Reshaping a nanobody against a fungal endoribonuclease L-PSP

The target is an endoribonuclease L-PSP from Agaricomycetes: MASVQKINSDENPKHTHILSHATKVPGLIFLSGQTPVGQDGKVVAGGIKEHTAQCITNLGNVLKAAGSSWENVVKVNVYLKNMDDFGSMNEVYEKLLPAPKPARTCIQAAKLPNDVDVEIEAIAAY

The starting binder is a nanobody of 116 residues: EVQLVESGGGLVQAGGSLGLSCSASGLTNSIIYMGWYRQAPGKQREFVARIYVIDITYYADTVKGRFTISRDNAKNTVYLQMNSLKPEDTAVYYCSSYHMTFPEYWGQGTLVTVSS

Backbone model:
């Protein structure tokens, strides 16, 4: 029976009553979606570009705590409040993520937690 | 490997200004953002500011409105303009870089002393 580790990064706000930042099984790490909050739990100032950068940073913090990194990410899901932000989100995403890019899905969600404009989740190898 | 070299530290009177710089050399194409941390005597290292390669910036609440981080794309150099300095800003200021892979890289630090 494979072991399951529950992982949380001290660099991100924790909500351990309802989720772990990631769960790790042999070979794979499943990361909870990250909204664009800073360490204080508040959405960072700015628009979709700042928010995308913060989501990517938050996922990077969890990857580090789980013993992995962005180059080992195999799948990303991007959830947008408004698909009109697709181009601006991609500008940041393209610049910050290492090449070659992981597999990706992007959809417009009806509503995201705290009515944020972007949430990003990932699955990684290690 | 990336090397980070800080400069610009020194002694300044309260209310004054000081500019720090940090030059990165080596495999710098993997840098996602660079930033500044500081450590006062007997205290833990604390975040000051960071700037992404796409010029998005973040600041600690204690320095917002007084400090400005900027970068020079051509030279892989990051600057920290510190205005309206207070004695509590006295610290060793460290430059750091965040990459796709680990570890993070750190400079050796530059001392800023703000006299009352």
């Amino acid at each position: 029976m494979a072991s399951v580790q529950k992982i949380n990064s001290d660099e991100n706000p924790k909500h351990t009553h309802i989720l772990s930042h990631a769960t790790k099984v042999p070979g794979l790490i499943f990361l909870s979606g990250q909204t664009p909050v800073g360490q204080d739990g508040k959405v960072v100032a700015g628009g979709i570009k700042e928010h995308t950068a913060q989501c990517i940073t938050n996922l990077g913090n969890v990857l580090k705590a789980a013993g992995s990194s962005w180059e080992n990410v195999v799948k990303v899901n991007v959830y947008l409040k408004n698909m009109d932000d697709f181009g601006s989100m991609n500008e940041v995403y393209e610049k910050l993520l290492p090449a070659p890019k992981p597999a990706r899905t992007c959809i417009q969600a009806a509503k995201l937690p705290n009515d944020v404009d972007v949430e990003i989740e990932a699955i990684a190898a290690y | 490997e990336v090397q980070l070299v800080e400069s610009g530290g020194g002694l300044v009177q309260a209310g004054g200004s000081l500019g720090l710089s940090c030059s990165a050399s080596g495999l710098t194409n993997s840098i996602i953002y660079m930033g500044w941390y500081r450590q006062a005597p007997g205290k833990q290292r604390e975040f000051v500011a960071r700037i992404y390669v796409i010029d998005i910036t973040y600041y600690a609440d204690t320095v917002k409105g007084r400090f400005t981080i900027s970068r020079d794309n051509a030279k892989n150099t990051v600057y920290l303009q510190m205005n309206s300095l207070k004695p509590e800003d006295t610290a060793v200021y460290y430059c750091s870089s965040y990459h796709m892979t680990f570890p993070e890289y750190w400079g050796q630090g530059t001392l800023v002393t703000v006299s009352s």

Residues are numbered sequentially along each chain, without an antibody numbering scheme. Every structure here, and every gain, loss or tie, is an estimate from computation rather than a measurement.

The site is mostly helical. It takes in target residues from K49 to K64, the pair W70 and E71, and a stretch from E91 to L96, with loop residues such as V44 and P98 around them. At the start, the binder's CDR2 lies against target V44, K49, E50, A53, T57, V92, K95 and L96. CDR1 also touches L96, while CDR3 reaches K64, W70, E71, L96 and P98. We compare each variant with the parent sequence, meaning the best design up to that point. Changes always refer to binder residues.

1. The model suggests that I32M+F102M leaves affinity for the target higher than before. In CDR1, I32 rests on target L96, whereas the longer, more flexible methionine reaches target I56 and T57. Binder I54 also picks up a contact with L96. In CDR3, position 102 only grazes target K64 with either side chain. The new packing points toward M32, but the changes arrive together, so neither can claim the credit. This variant becomes the parent sequence.

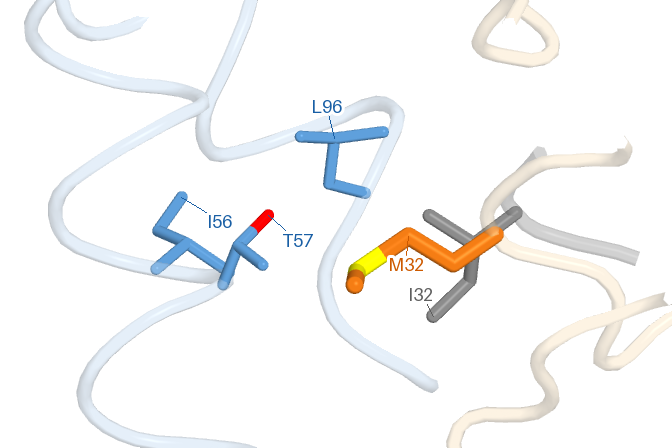
I32M beside target I56, T57 and L96, with the old side chain in gray, the new one in orange and target residues in blue. Here and below, any dashes link polar atoms that lie close in one sampled model; the text counts only contacts that most of the models share.

2. The R50Q+M102Y variant's predicted affinity falls sharply. The model cannot place it on the target with confidence. In the parent sequence, R50 in CDR2 hydrogen-bonds to target Q54, and M102 brushes target K64. Glutamine is shorter than arginine and may not span the gap, while tyrosine adds a rigid ring. Either could be responsible, and we keep neither.

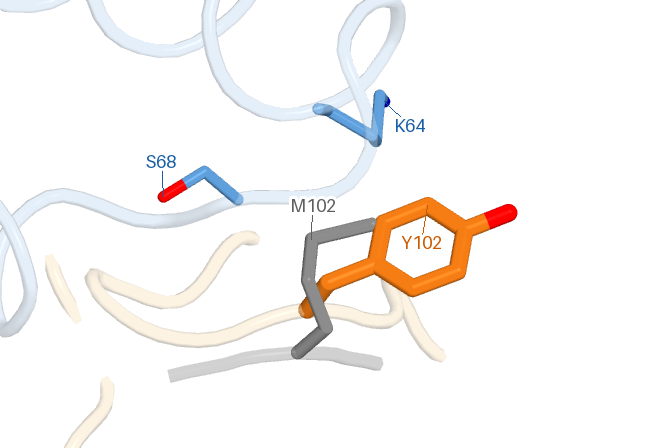
M102Y with target K64 and S68.

3. Consider I56V, which is predicted to worsen binding greatly. Binder I56, in CDR2, lies against target K49 and E50, whose side chains offer hydrocarbon surface below their charged tips. Valine is just one carbon smaller, yet no reliable pose emerges. Thinner packing may matter in this parent sequence, though the contacts hardly explain so large an effect. Isoleucine stays.

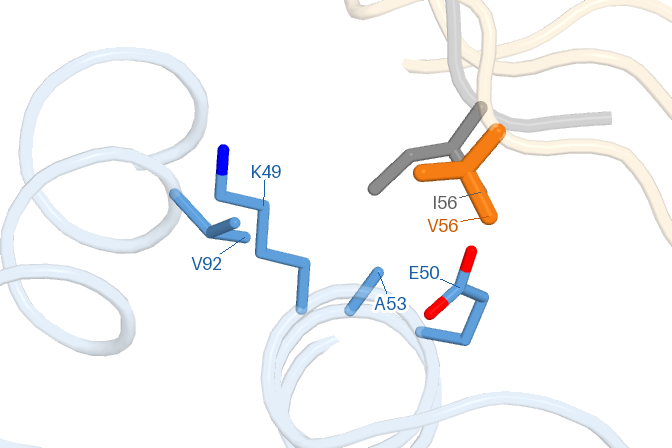
I56V with target K49, E50, A53 and V92.

4. The M32L variant's modelled grip on the target is looser than before. M32 nestles against target I56 and T57, and with leucine the binder's placement becomes uncertain. Both residues are hydrophobic, so shape is the likelier issue: an unbranched chain can bend into a space that a forked one fits poorly. We keep methionine.

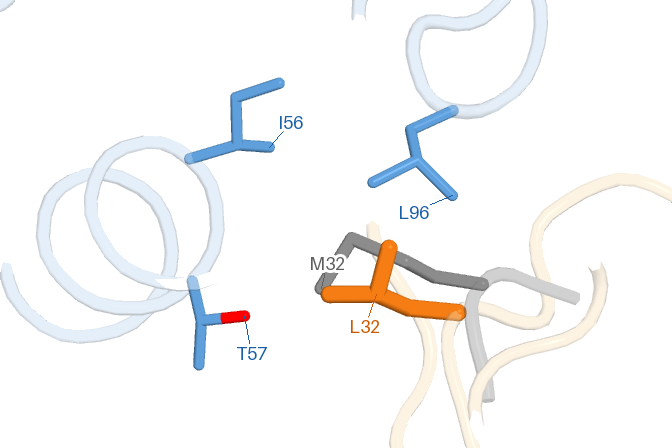
M32L with target I56, T57 and L96.

5. R50T+Y58S, within CDR2 of the binder, strongly disfavors predicted binding. No trustworthy complex is found. The pair removes the arginine that bonds to target Q54, along with a tyrosine that leans on target V44 and bonds to the backbone of E50. Both replacements are much shorter, and this variant alone cannot tell us which loss matters. The parent sequence stands.

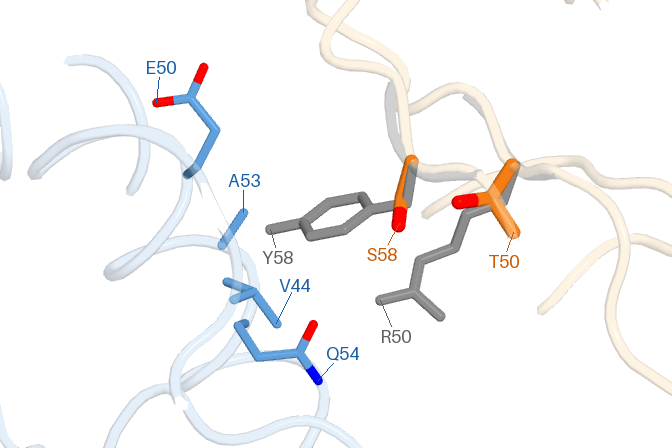
R50T+Y58S laid onto the earlier design's pose, with target V44, E50, A53 and Q54.

6. The Y58S substitution greatly enhances computed affinity. Serine gives up the tyrosine's contacts with target V44 and E50 and only skims Q54. Meanwhile, binder Y52 gains a hydrogen bond to the backbone of target A53. Perhaps removing the large ring lets CDR2 settle more comfortably against the helix. This is our new parent sequence. It also implicates R50T in the previous result, since that is the only difference between the two variants.

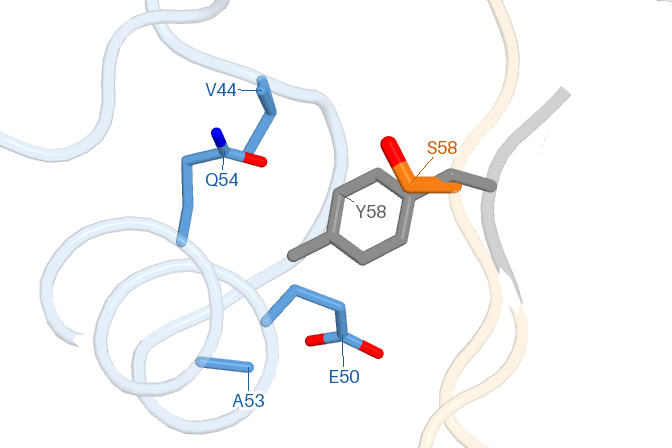
Y58S with target V44, E50, A53 and Q54.

7. The model suggests that I54L+Y98F leaves affinity far lower than before. It finds no convincing pose. I54, in CDR2, fits against target V92, K95 and L96, and leucine moves the branch point of that side chain. Y98, in CDR3, lies on target G60 and hydrogen-bonds to its backbone, a bond that phenylalanine's side chain cannot make. We cannot separate the altered shape from the missing hydroxyl, and both changes are dropped.

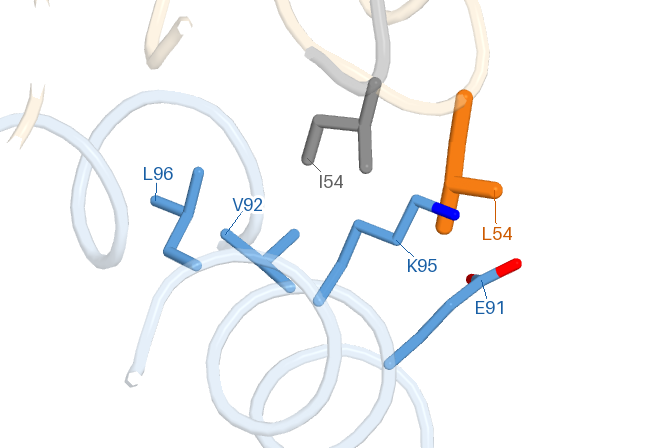
I54L with target E91, V92, K95 and L96.

8. The Y98K variant's predicted affinity decreases. Lysine trades the tyrosine's packing and hydrogen bond at target G60 for a hydrogen bond to target N61. It also brings a positive charge close to target K64. That repulsion and the lost packing plausibly outweigh the new bond, as well as another gained between the backbone of binder F47 and target Q39. The parent sequence keeps its tyrosine.

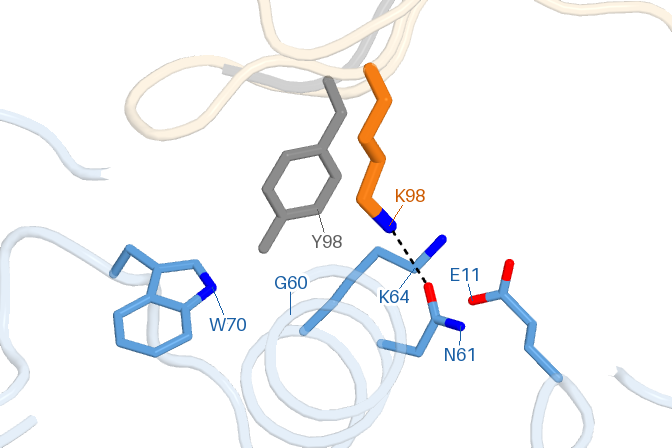
Y98K with target E11, G60, N61, K64 and W70.

9. Consider S58I, which is expected to leave binding about where it is. Where serine skims target Q54, isoleucine makes a hydrophobic contact with target V44. Elsewhere, binder M32 gains packing on target I56, and binder Y98 adds contacts with target K64 and the backbone of N61. However, the salt bridge from binder E104 to target K64 disappears. The gains and the loss may cancel, and serine stays.

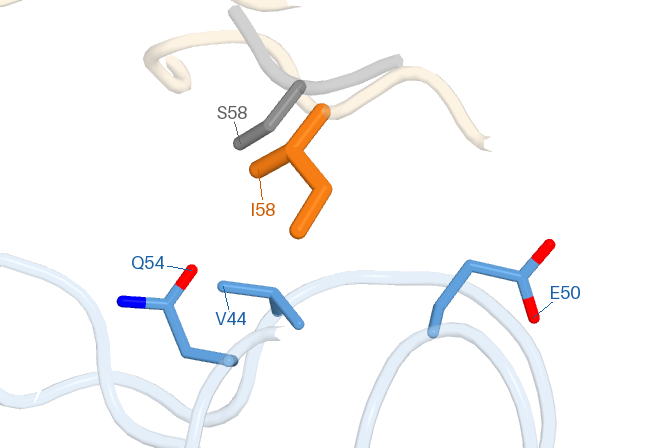
S58I with target V44, E50 and Q54.

10. The Y98K+P103D variant's modelled grip is tighter than before. K98 again leaves target G60 for a hydrogen bond to N61, now without the close approach to target K64. P103 only brushes that lysine, and D103 has no lasting contact with the target. Around them, binder M102 settles onto target G60, K64 and S69, while binder T101 leaves target E71. Since Y98K alone does worse on the same parent sequence, P103D makes the difference in this pairing. It may free the loop from proline's constraint, or offset the nearby positive charge. We carry both changes forward.

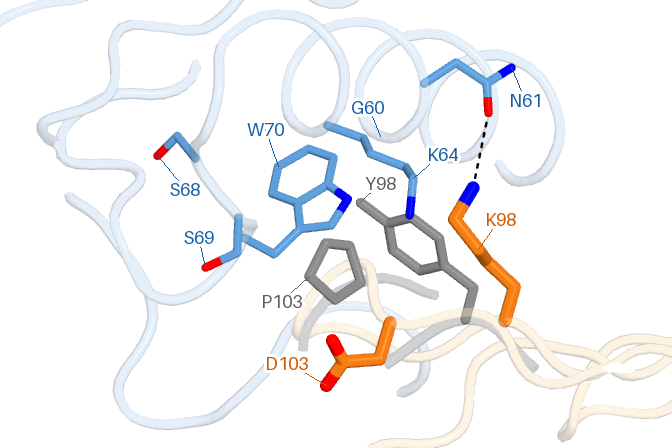
Y98K+P103D with target G60, N61, K64, S68, S69 and W70.

11. S58I, within CDR2 of this new parent sequence, favors predicted binding. Serine makes only glancing contact with target V44 and Q54, and isoleucine packs against both. A backbone hydrogen bond between binder M100 and target W70 is lost, but this time the E104 salt bridge is not. The same change is neutral in variant 9, so its value appears to depend on the remodelled CDR3. I58 joins the parent sequence.

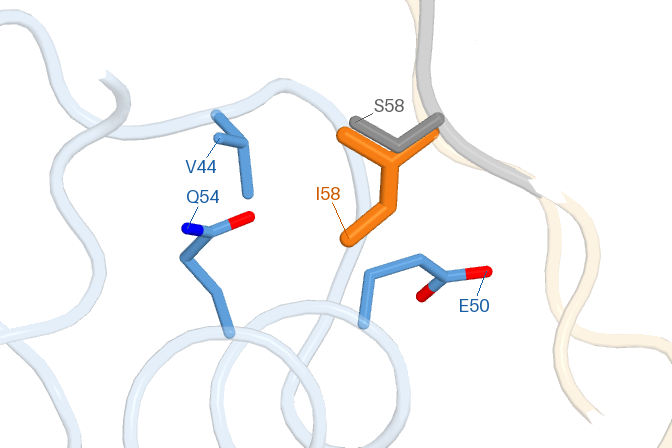
S58I with target V44, E50 and Q54.

12. The Y52N substitution severely reduces computed affinity. Y52, in CDR2, does two jobs: it packs against target A53 and L96, and it hydrogen-bonds to target T57 and the backbone of A53. With asparagine, the model no longer settles on a pose. Asparagine can form hydrogen bonds, but probably lacks the reach and broad surface needed here. Tyrosine stays.

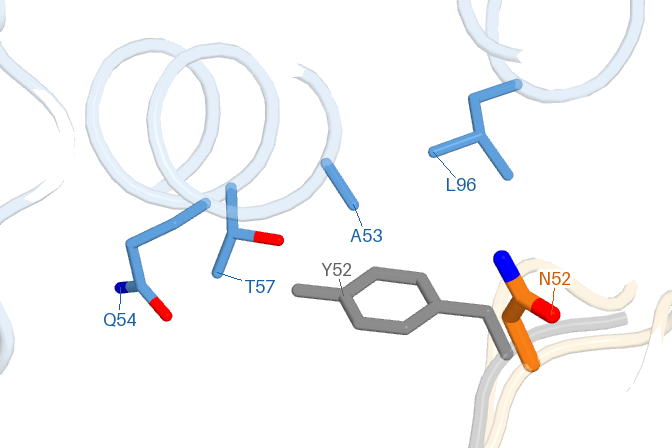
Y52N laid onto the earlier design's pose, with target A53, Q54, T57 and L96.

13. The model suggests that I56V+M100F leaves affinity higher than before. V56 keeps target K49 and E50 but gives up A53 and V92. In CDR3, M100 lies on target L96, L97 and P98. Phenylalanine instead covers W70, E71 and P98, and the backbone hydrogen bond to W70 returns. Binder M32 also gains contact with W70. An aromatic ring suits tryptophan and proline neighbors, so F100 is a plausible source of the gain, although it is not tested alone. Valine, so costly in variant 3, is tolerated in this setting. Both changes enter the parent sequence.

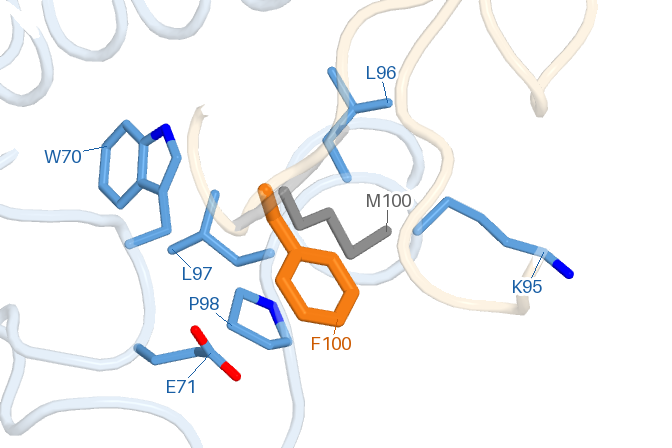
M100F with target W70, E71, K95, L96, L97 and P98.

14. The T57A variant's predicted affinity goes down. This CDR2 position of the binder has only marginal contact with target E50, before and after, so its own contacts do not explain the result. Farther away, binder M32 loses target W70 and binder M102 loses target L63. Threonine may help hold the binder's shape, and we keep it.

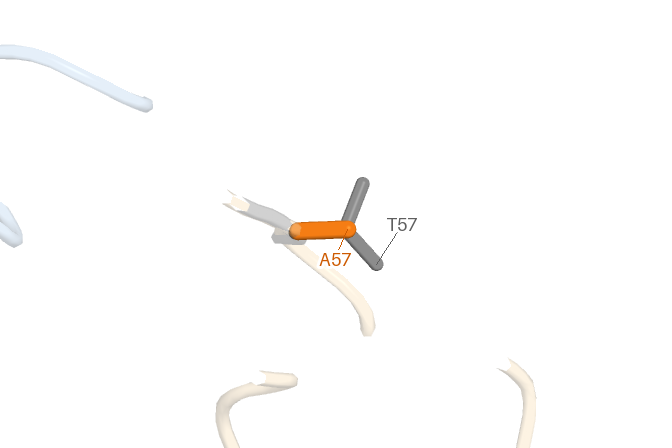
T57A on the binder, with no target residue near enough to be drawn.

15. Consider Y52V+F100Y, which is predicted to worsen binding greatly. The model offers no dependable pose. Valine removes the ring and hydroxyl with which Y52 engages target A53, T57 and L96. Tyrosine at 100 adds a polar group where phenylalanine packs against target W70, E71 and P98. Variant 12 makes the loss of Y52 a strong suspect, but the effect of F100Y alone remains unknown. Neither change is kept.

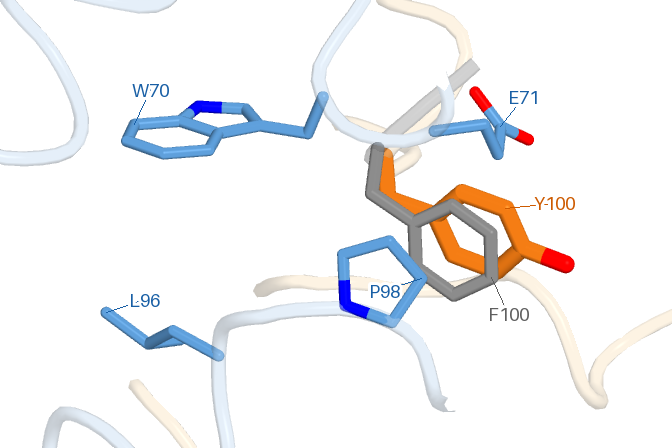
F100Y with target W70, E71, L96 and P98.

The best design is variant 13, which differs from the start by I32M+I56V+Y58I+Y98K+M100F+F102M+P103D. Its predicted binding is far better than the starting nanobody's, and its interface is modelled with confidence.

Its sequence is: EVQLVESGGGLVQAGGSLGLSCSASGLTNSIMYMGWYRQAPGKQREFVARIYVIDVTIYADTVKGRFTISRDNAKNTVYLQMNSLKPEDTAVYYCSSKHFTMDEYWGQGTLVTVSS

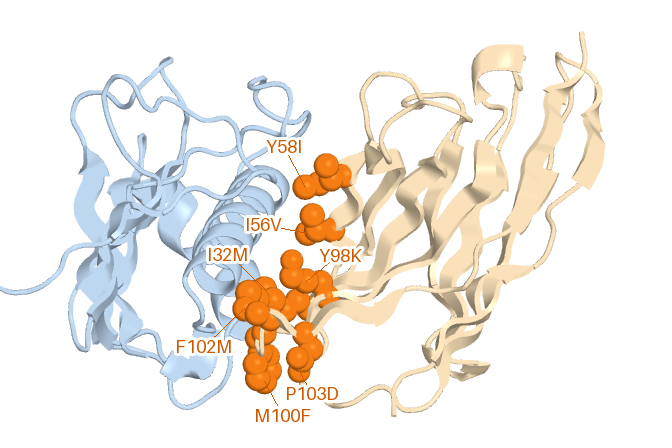
The whole final complex, with the target in pale blue, the binder in pale orange and the side chains that differ from the start as orange spheres.

What does this target want from a binder? In CDR2, the predictions favor tyrosine at 52, combining packing and hydrogen bonds at target A53, T57 and L96, and a long arginine at 50, reaching target Q54. Branched hydrophobic residues surround them: I54 against target V92 and K95, V56 against K49 and E50, and I58 against V44 and Q54. At 58, both serine and isoleucine fare better than the original tyrosine.

In CDR1 and CDR3, the favored design meets target W70 with a flexible methionine at 32 and an aromatic phenylalanine at 100. Binder M102 covers target G60, L63, K64 and S69, binder K98 bonds to target N61, and binder E104 pairs with target K64.

The predictions argue against shortening binder R50 or Y52, putting leucine at 32, trimming binder T57 to alanine, or introducing K98 without D103. They favor judging positions 56, 58 and 98 together with the rest of the binder, because the same change at each fares differently in different company.